Mutations in a minibinder against a WYL domain-containing protein

The target is a WYL domain-containing protein from the Terrabacteria group.

Target sequence: MKTIAKPIEMISWTEEDGRIHPVKFKITTHEGERQVYRVLQIYTTELDRVAGNKVYRFTCEIAINAMIKLCEIRYDLDSCRWVLFKI

Starting binder: MEEEEENVEISGESEEGYKTLRANIRMRDEGDYLQVRIFIKKEDIKKQFDSHLDVLEFLQEYLTKRFGKVPRPVLIEREPDQVIYTFRVPK

This is the structural model for those sequences.
Amino acid sequence: MKTIAKPIEMISWTEEDGRIHPVKFKITTHEGERQVYRVLQIYTTELDRVAGNKVYRFTCEIAINAMIKLCEIRYDLDSCRWVLFKI
Amino acid sequence: MEEEEENVEISGESEEGYKTLRANIRMRDEGDYLQVRIFIKKEDIKKQFDSHLDVLEFLQEYLTKRFGKVPRPVLIEREPDQVIYTFRVPK
């Protein structure tokens, strides 16, 4: 697995009690190519503190085109930003 | 259906080096796939791995070598002292 820590655009779902889930995200390359990733399954959700910030860590199975991959997605509760952390 | 159980020491290479985990493995033939549940103590995981993703990759590689098919992880269960990683190995 490679740590890339890339900021991403995320479509998420938030339950009534505030639990948030990644659903689908995209990455636009430097050349303008759009890559769409679908979250197929979330294996774990963990809440950590990183330099005082609360960060959710999601261990996921994702689909890109015909490929299935495992990854770690992070959501910073303070900045409200999503990151593809490892793939 | 009959459940097979074994205690093993799983060894392999990761990006962070050579690793070894003690595990209890329980296997059940479900017809279309083999269900494999791998029980590992939390203290053993924390000593060698930074995340569940790294553990899944390590176990998937082991199971691929053992069964000749790439297993799909389906569930991670966290108990007080251990974690259970459940895979399905296609037939």

All structures and outcomes here are computed rather than measured, so every statement about binding is a prediction from a modeled interface.

Design 1. E57K, in the binder's second helix, is predicted to be neutral and is not kept. E57 lies against the target's M1 and hydrogen bonds to its backbone. The lysine makes no lasting contact, and the binder adopts a different pose, so the tie says little about what the glutamate contributes to the original one.

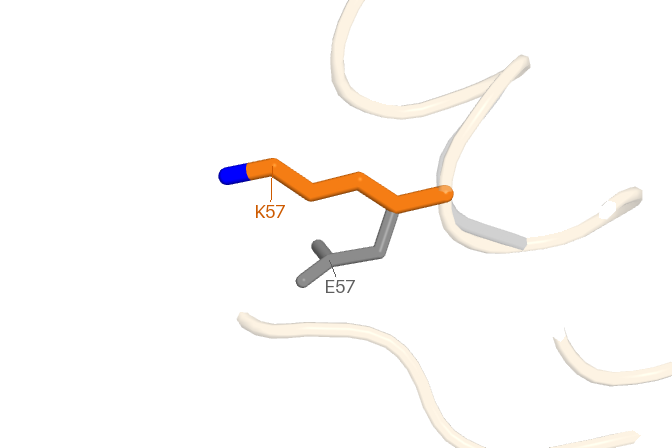
E57K, with the old binder laid onto the new pose and no target residue near enough to draw; close-ups show old side chains in gray, new ones in orange and target residues in blue. Here and below, any dashes link polar atoms that lie close in one sampled model; the text goes by what most predictions agree on, which may be fewer bonds.

Design 2. I76Q, in the binder's fourth strand, ranks worse than the starting design. I76 rests on the target's Y43 and T44, and with glutamine there the model finds no reliable pose. A polar amide is probably a poor substitute for a branched hydrocarbon against the tyrosine ring and threonine methyl group.

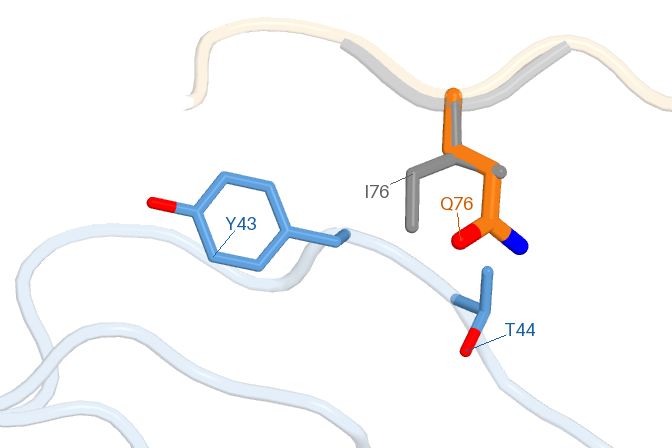
I76Q laid onto the earlier pose, beside target Y43 and T44.

Design 3. Computed binding goes down with D54E. The aspartate, on helix 2, forms a salt bridge with the target's K86, while the glutamate variant cannot be placed with confidence. Since the charge is unchanged, the extra methylene may put the carboxylate in an awkward position.

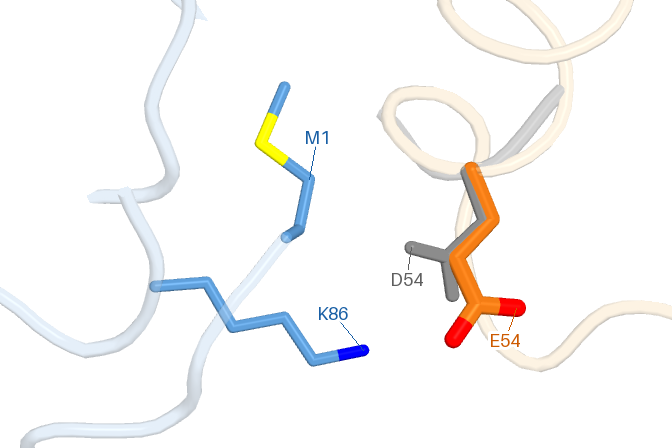
D54E laid onto the earlier pose, with target M1 and K86.

Design 4. L53F underperforms the starting design in silico. From helix 2, L53 reaches into a patch formed by the target's M1, T59, L70, C71 and K86. Phenylalanine keeps the hydrophobic character, but its pose is uncertain, which suggests that a rigid ring is too bulky here.

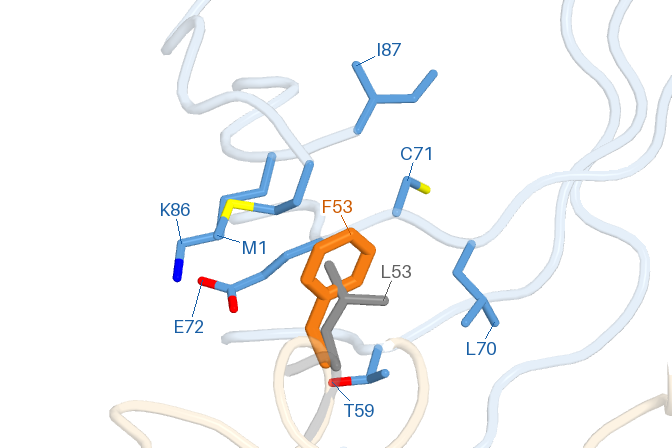
L53F among target M1, T59, L70, C71 and K86.

Design 5. H52Y is predicted to be deleterious. This helix 2 histidine sits against the target's T44 and hydrogen bonds to E46. Tyrosine can also donate a hydrogen bond, but from farther out on a larger ring, a difference that may explain why no dependable complex emerges.

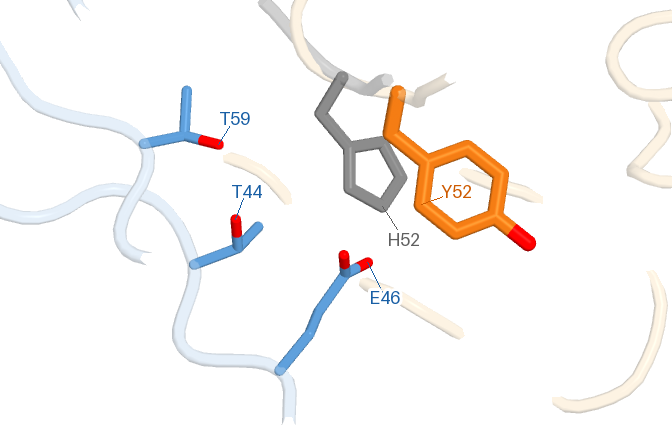
H52Y laid onto the earlier pose, near target T44, E46 and T59.

Design 6. With R72Y, the binder ranks worse. R72, on strand 4, lies along the target's E61 and forms a salt bridge with it. Tyrosine has no positive charge to offer that carboxylate, a plausible cause of the setback, although the variant's pose is too doubtful to confirm it.

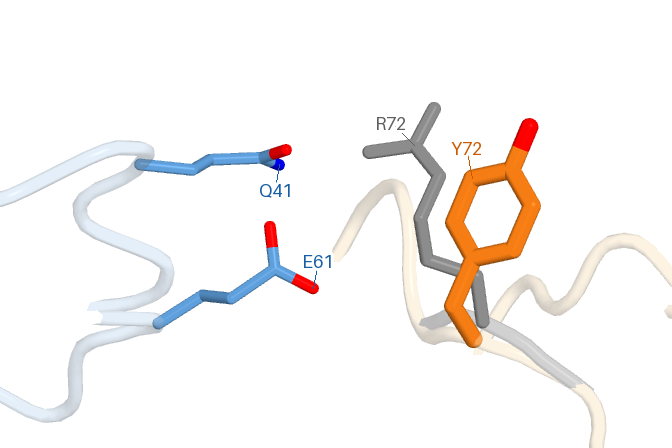
R72Y laid onto the earlier pose, with target Q41 and E61.

Design 7. S51F lowers computed binding. The serine, in the loop just before helix 2, only grazes the target's R57, E72 and K86, and the mutant has no convincing pose. A large nonpolar ring probably fits badly among these charged side chains.

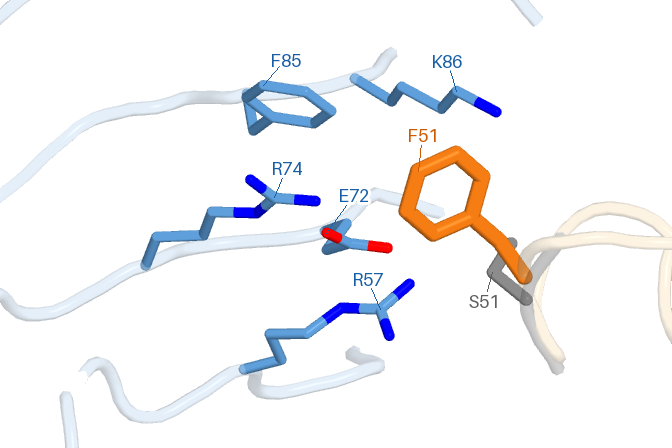
S51F laid onto the earlier pose, near target R57, E72 and K86.

Design 8. V74A and I76L, both on strand 4, together rank worse, so the starting design remains the best so far. V74 hydrogen bonds through its backbone to the target's Q41, and I76 covers Y43 and T44. Both mutations remove a beta-branched side chain, a type that favors strands, but without a trustworthy pose or single mutants the loss cannot be assigned to either.

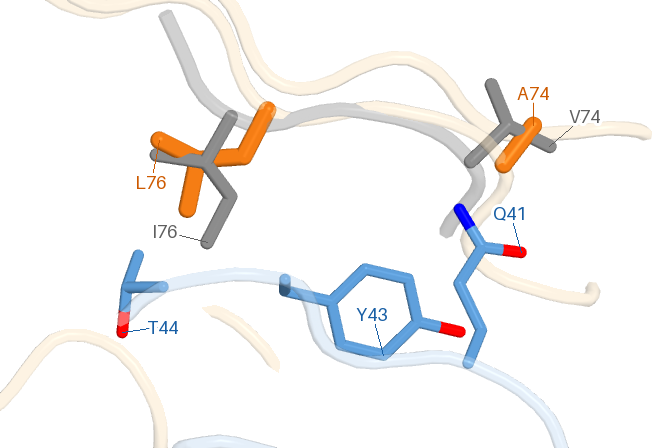
V74A and I76L beside target Q41, Y43 and T44.

Design 9. R78L outperforms the starting design in silico and becomes the best design so far. R78, on strand 4, makes a salt bridge with the target's E46 and a hydrogen bond to the backbone of T45. Leucine gives up both and settles against T44. Elsewhere, binder L53 loses contact with target T59, and binder L56 with target Y43. The gain despite these losses suggests that nonpolar cover for T44 is worth more than the arginine's polar bonds, which compete with water.

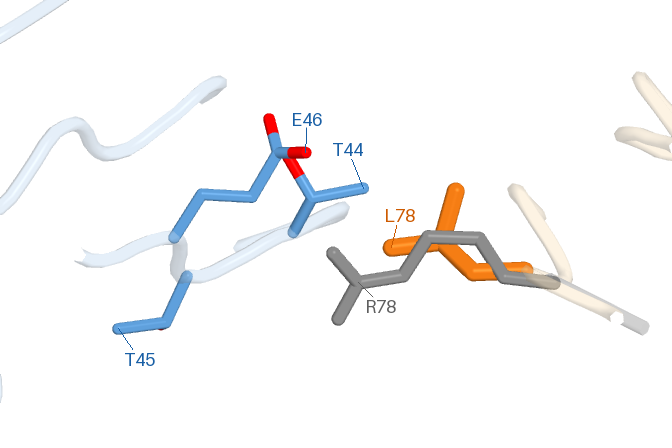
R78L next to target T44, T45 and E46.

Design 10. L56F ranks worse than design 9. At this stage L56, on helix 2, only brushes the target's T59 and L70, which might suggest room for a larger residue. Yet the phenylalanine variant cannot be docked reliably, perhaps because the gap is the wrong size or shape for a ring.

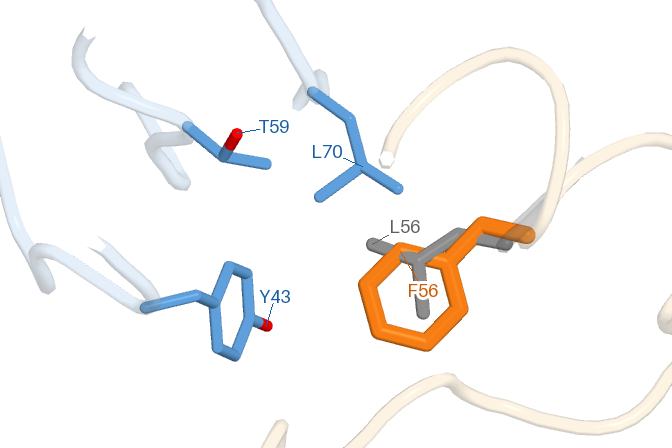
L56F with target Y43, T59 and L70.

Design 11. V74S is predicted to be beneficial and is carried forward with R78L. Serine keeps the same backbone hydrogen bond to the target's Q41 that valine makes, so the contacts do not explain the gain. A small polar side chain may simply suit this part of the strand. Valine is evidently not required here.

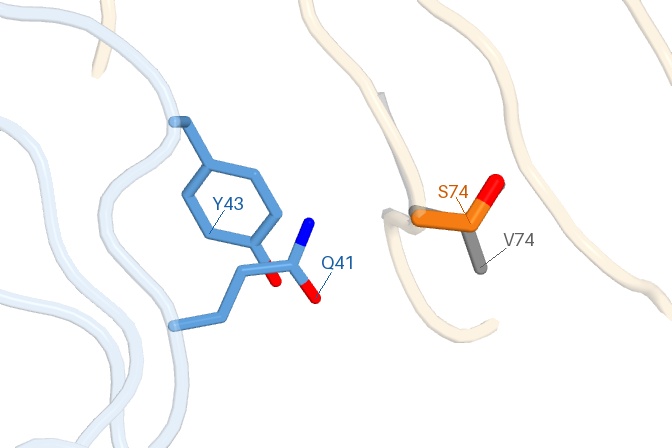
V74S near target Q41 and Y43.

Design 12. The pair S74H and I76L underperforms design 11 in silico. H74 retains the backbone bond to the target's Q41, and L76 still lies on Y43 and T44, but binder H52 comes away from T44. I76L has now appeared in two unfavorable pairs, which casts suspicion on it, although the change at position 74 could be responsible each time.

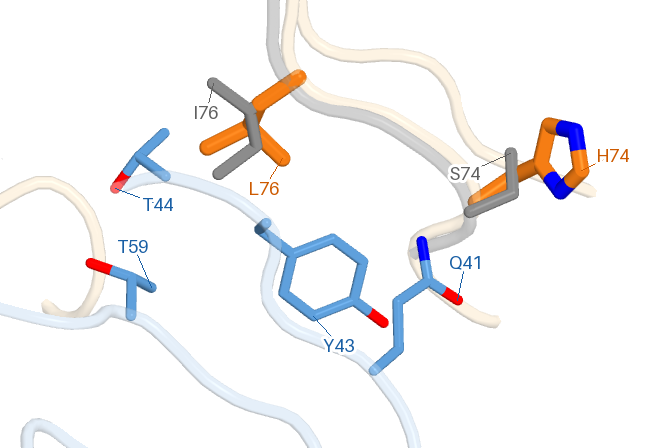
S74H and I76L with target Q41, Y43, T44 and T59.

Design 13. Computed binding falls sharply with L56I and P73E, and both are dropped. In the best design so far, L56 contacts the target's L70, while P73, on strand 4, nestles against Y43 and L70 and makes a backbone hydrogen bond to Y43. The double mutant has no credible pose. Glutamate puts a charge on a hydrophobic patch, and isoleucine brings beta branching into a helix; either or both could be at fault.

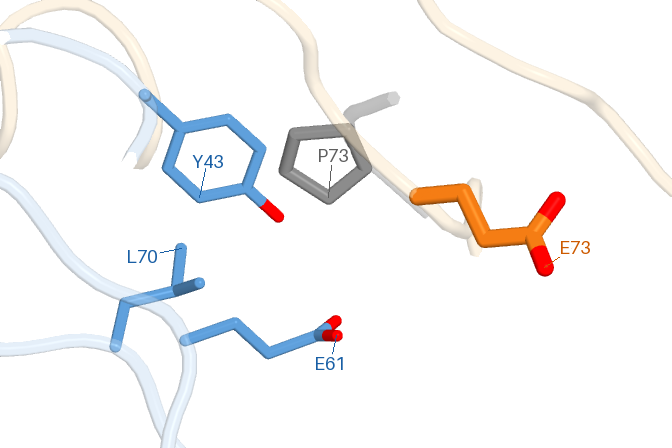
P73E laid onto the earlier pose, with target Y43, E61 and L70.

Design 14. L53V ranks better than design 11 and is kept. Like leucine, valine touches the target's M1, L70, C71 and K86, and it also meets E72. Nearby, binder D50 gains a salt bridge with target K86, and binder D54 comes to rest against target M1. The shorter side chain appears to let this end of helix 2 sit closer, consistent with the poor showing of phenylalanine.

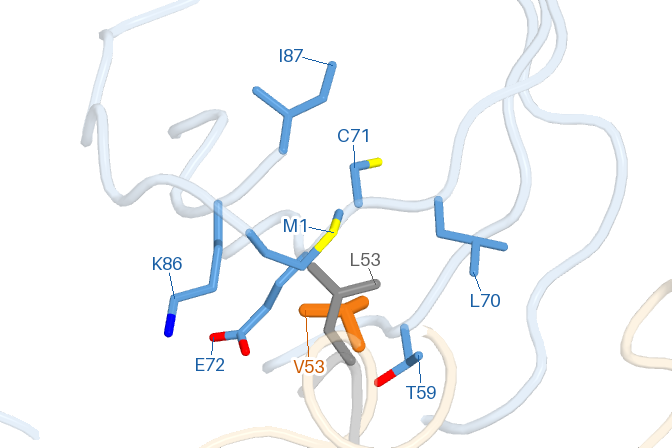
L53V among target M1, L70, C71, E72 and K86.

Design 15. S14T and L75K together raise computed binding, and both join the best design so far. Binder position 14, in a loop, has no persistent target contact as either serine or threonine. On strand 4, L75 skims the target's Q41 and Y43, and K75 skims only Y43. These contacts do not account for the improvement, and neither mutation can be credited alone.

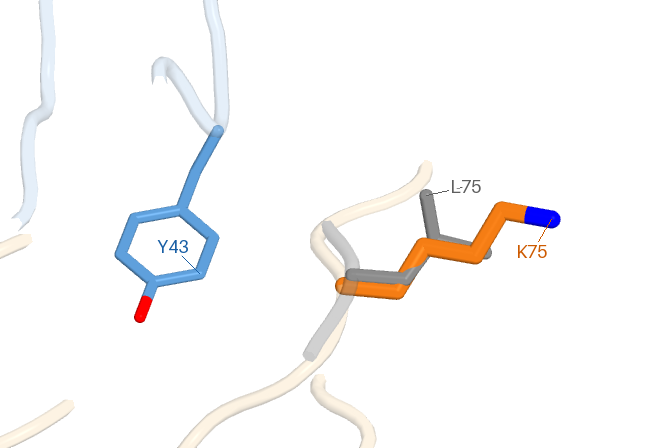
L75K beside target Y43.

Design 16. Relative to design 15, R72L is predicted to be deleterious. By now R72 makes only glancing contact with the target's E61, and leucine makes no stable contact at all. With tyrosine also unfavorable, a positive charge near E61 seems useful even without a close salt bridge.

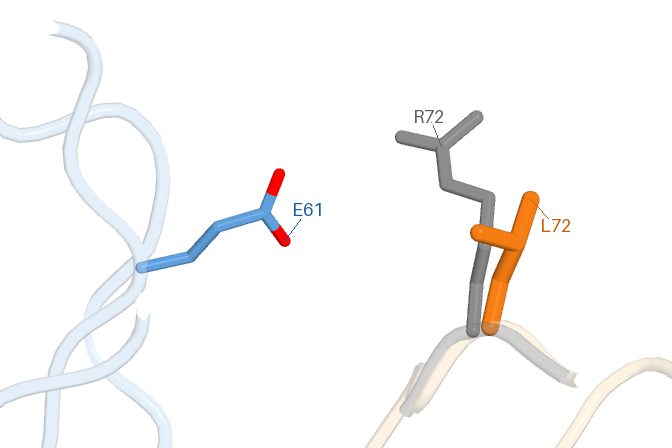
R72L and target E61.

Design 17. V53I ranks worse, so valine stays. Both side chains contact the target's M1, L70, C71 and K86, and isoleucine's additional carbon finds no new partner. Valine has now outranked both leucine and isoleucine, which points to a site with limited space.

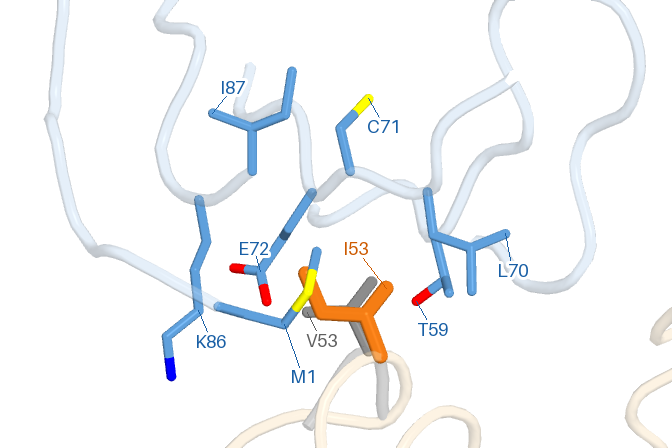
V53I among target M1, L70, C71 and K86.

Design 18. H52L combined with E57L ranks far worse than design 15. H52 hydrogen bonds to the target's E46 and by now leans on T59, whereas L52 lies against T44 and E46 without that bond. L57 stays on target M1 but loses the hydrogen bond to its backbone. Binder E15 gains contact with M1 and V53 with T59, while binder D54, P73 and L78 lose their contacts with M1, L70 and E46, respectively. The missing hydrogen bonds are a likely cause. The neutral E57K and unfavorable H52Y hint that position 52 matters more, but this design cannot separate the two.

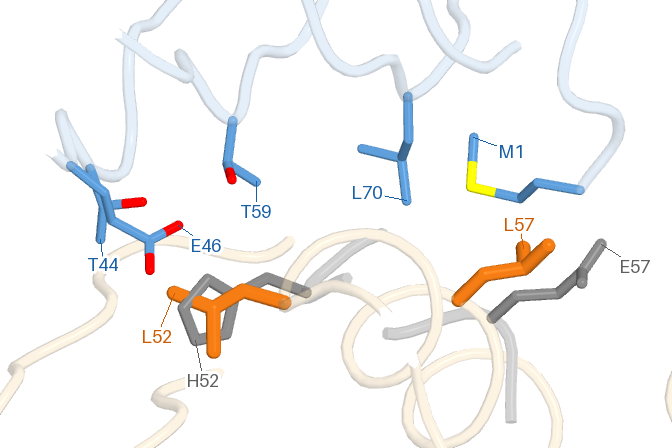
H52L and E57L with target M1, T44, E46, T59 and L70.

Design 19. E15D leaves computed binding about the same and is not adopted. Either acid in this binder loop makes only marginal contact with the target's M1, so shortening the side chain changes little at the interface.

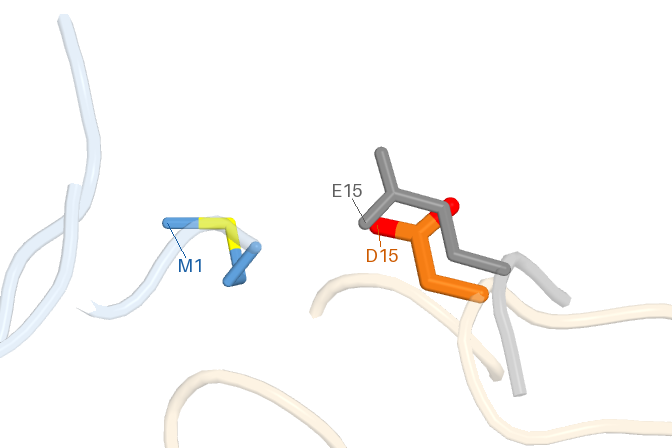
E15D near target M1.

The best design overall is design 15, which carries S14T, L53V, V74S, L75K and R78L. It ranks far better than the starting design, and its interface is predicted with confidence.

Final binder: MEEEEENVEISGETEEGYKTLRANIRMRDEGDYLQVRIFIKKEDIKKQFDSHVDVLEFLQEYLTKRFGKVPRPSKIELEPDQVIYTFRVPK

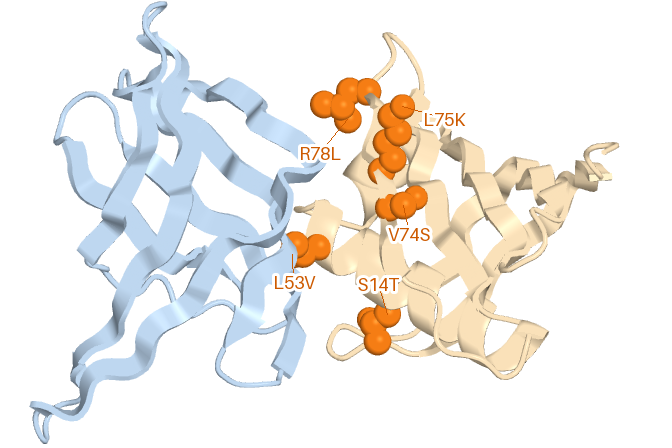
The final complex, with the target in pale blue, the binder in pale orange and side chains that differ from the start as orange spheres.

The predictions favor a binder that meets this target's strands with helix 2 and strand 4. On the helix, position 53 is best served by a small hydrophobic residue, valine, against the target's M1, L70, C71 and K86. Around it, binder D50 and D54 pair with target K86, and D50 also makes a backbone hydrogen bond to R57. Histidine at 52 supplies a hydrogen bond to target E46, and leucine at 56 covers L70. Binder E57 bonds to the backbone of M1, though the evidence that it is needed is weaker.

On the strand, the modeled interface rests on backbone hydrogen bonds from binder P73 and S74 to target Y43 and Q41, and on nonpolar packing: P73 on Y43 and L70, I76 on Y43 and T44, and L78 on T44 and E46. Serine is preferred to valine at 74 and leucine to arginine at 78, while arginine is worth keeping at 72, near target E61. T14 and K75 are supported only as a pair.

The predictions argue against the aromatic substitutions tried at binder positions 51, 52, 53, 56 and 72, extra length at 53 or 54, and glutamine at 76. Replacing both H52 and E57 with leucine, or combining L56I with P73E, carries the largest predicted cost.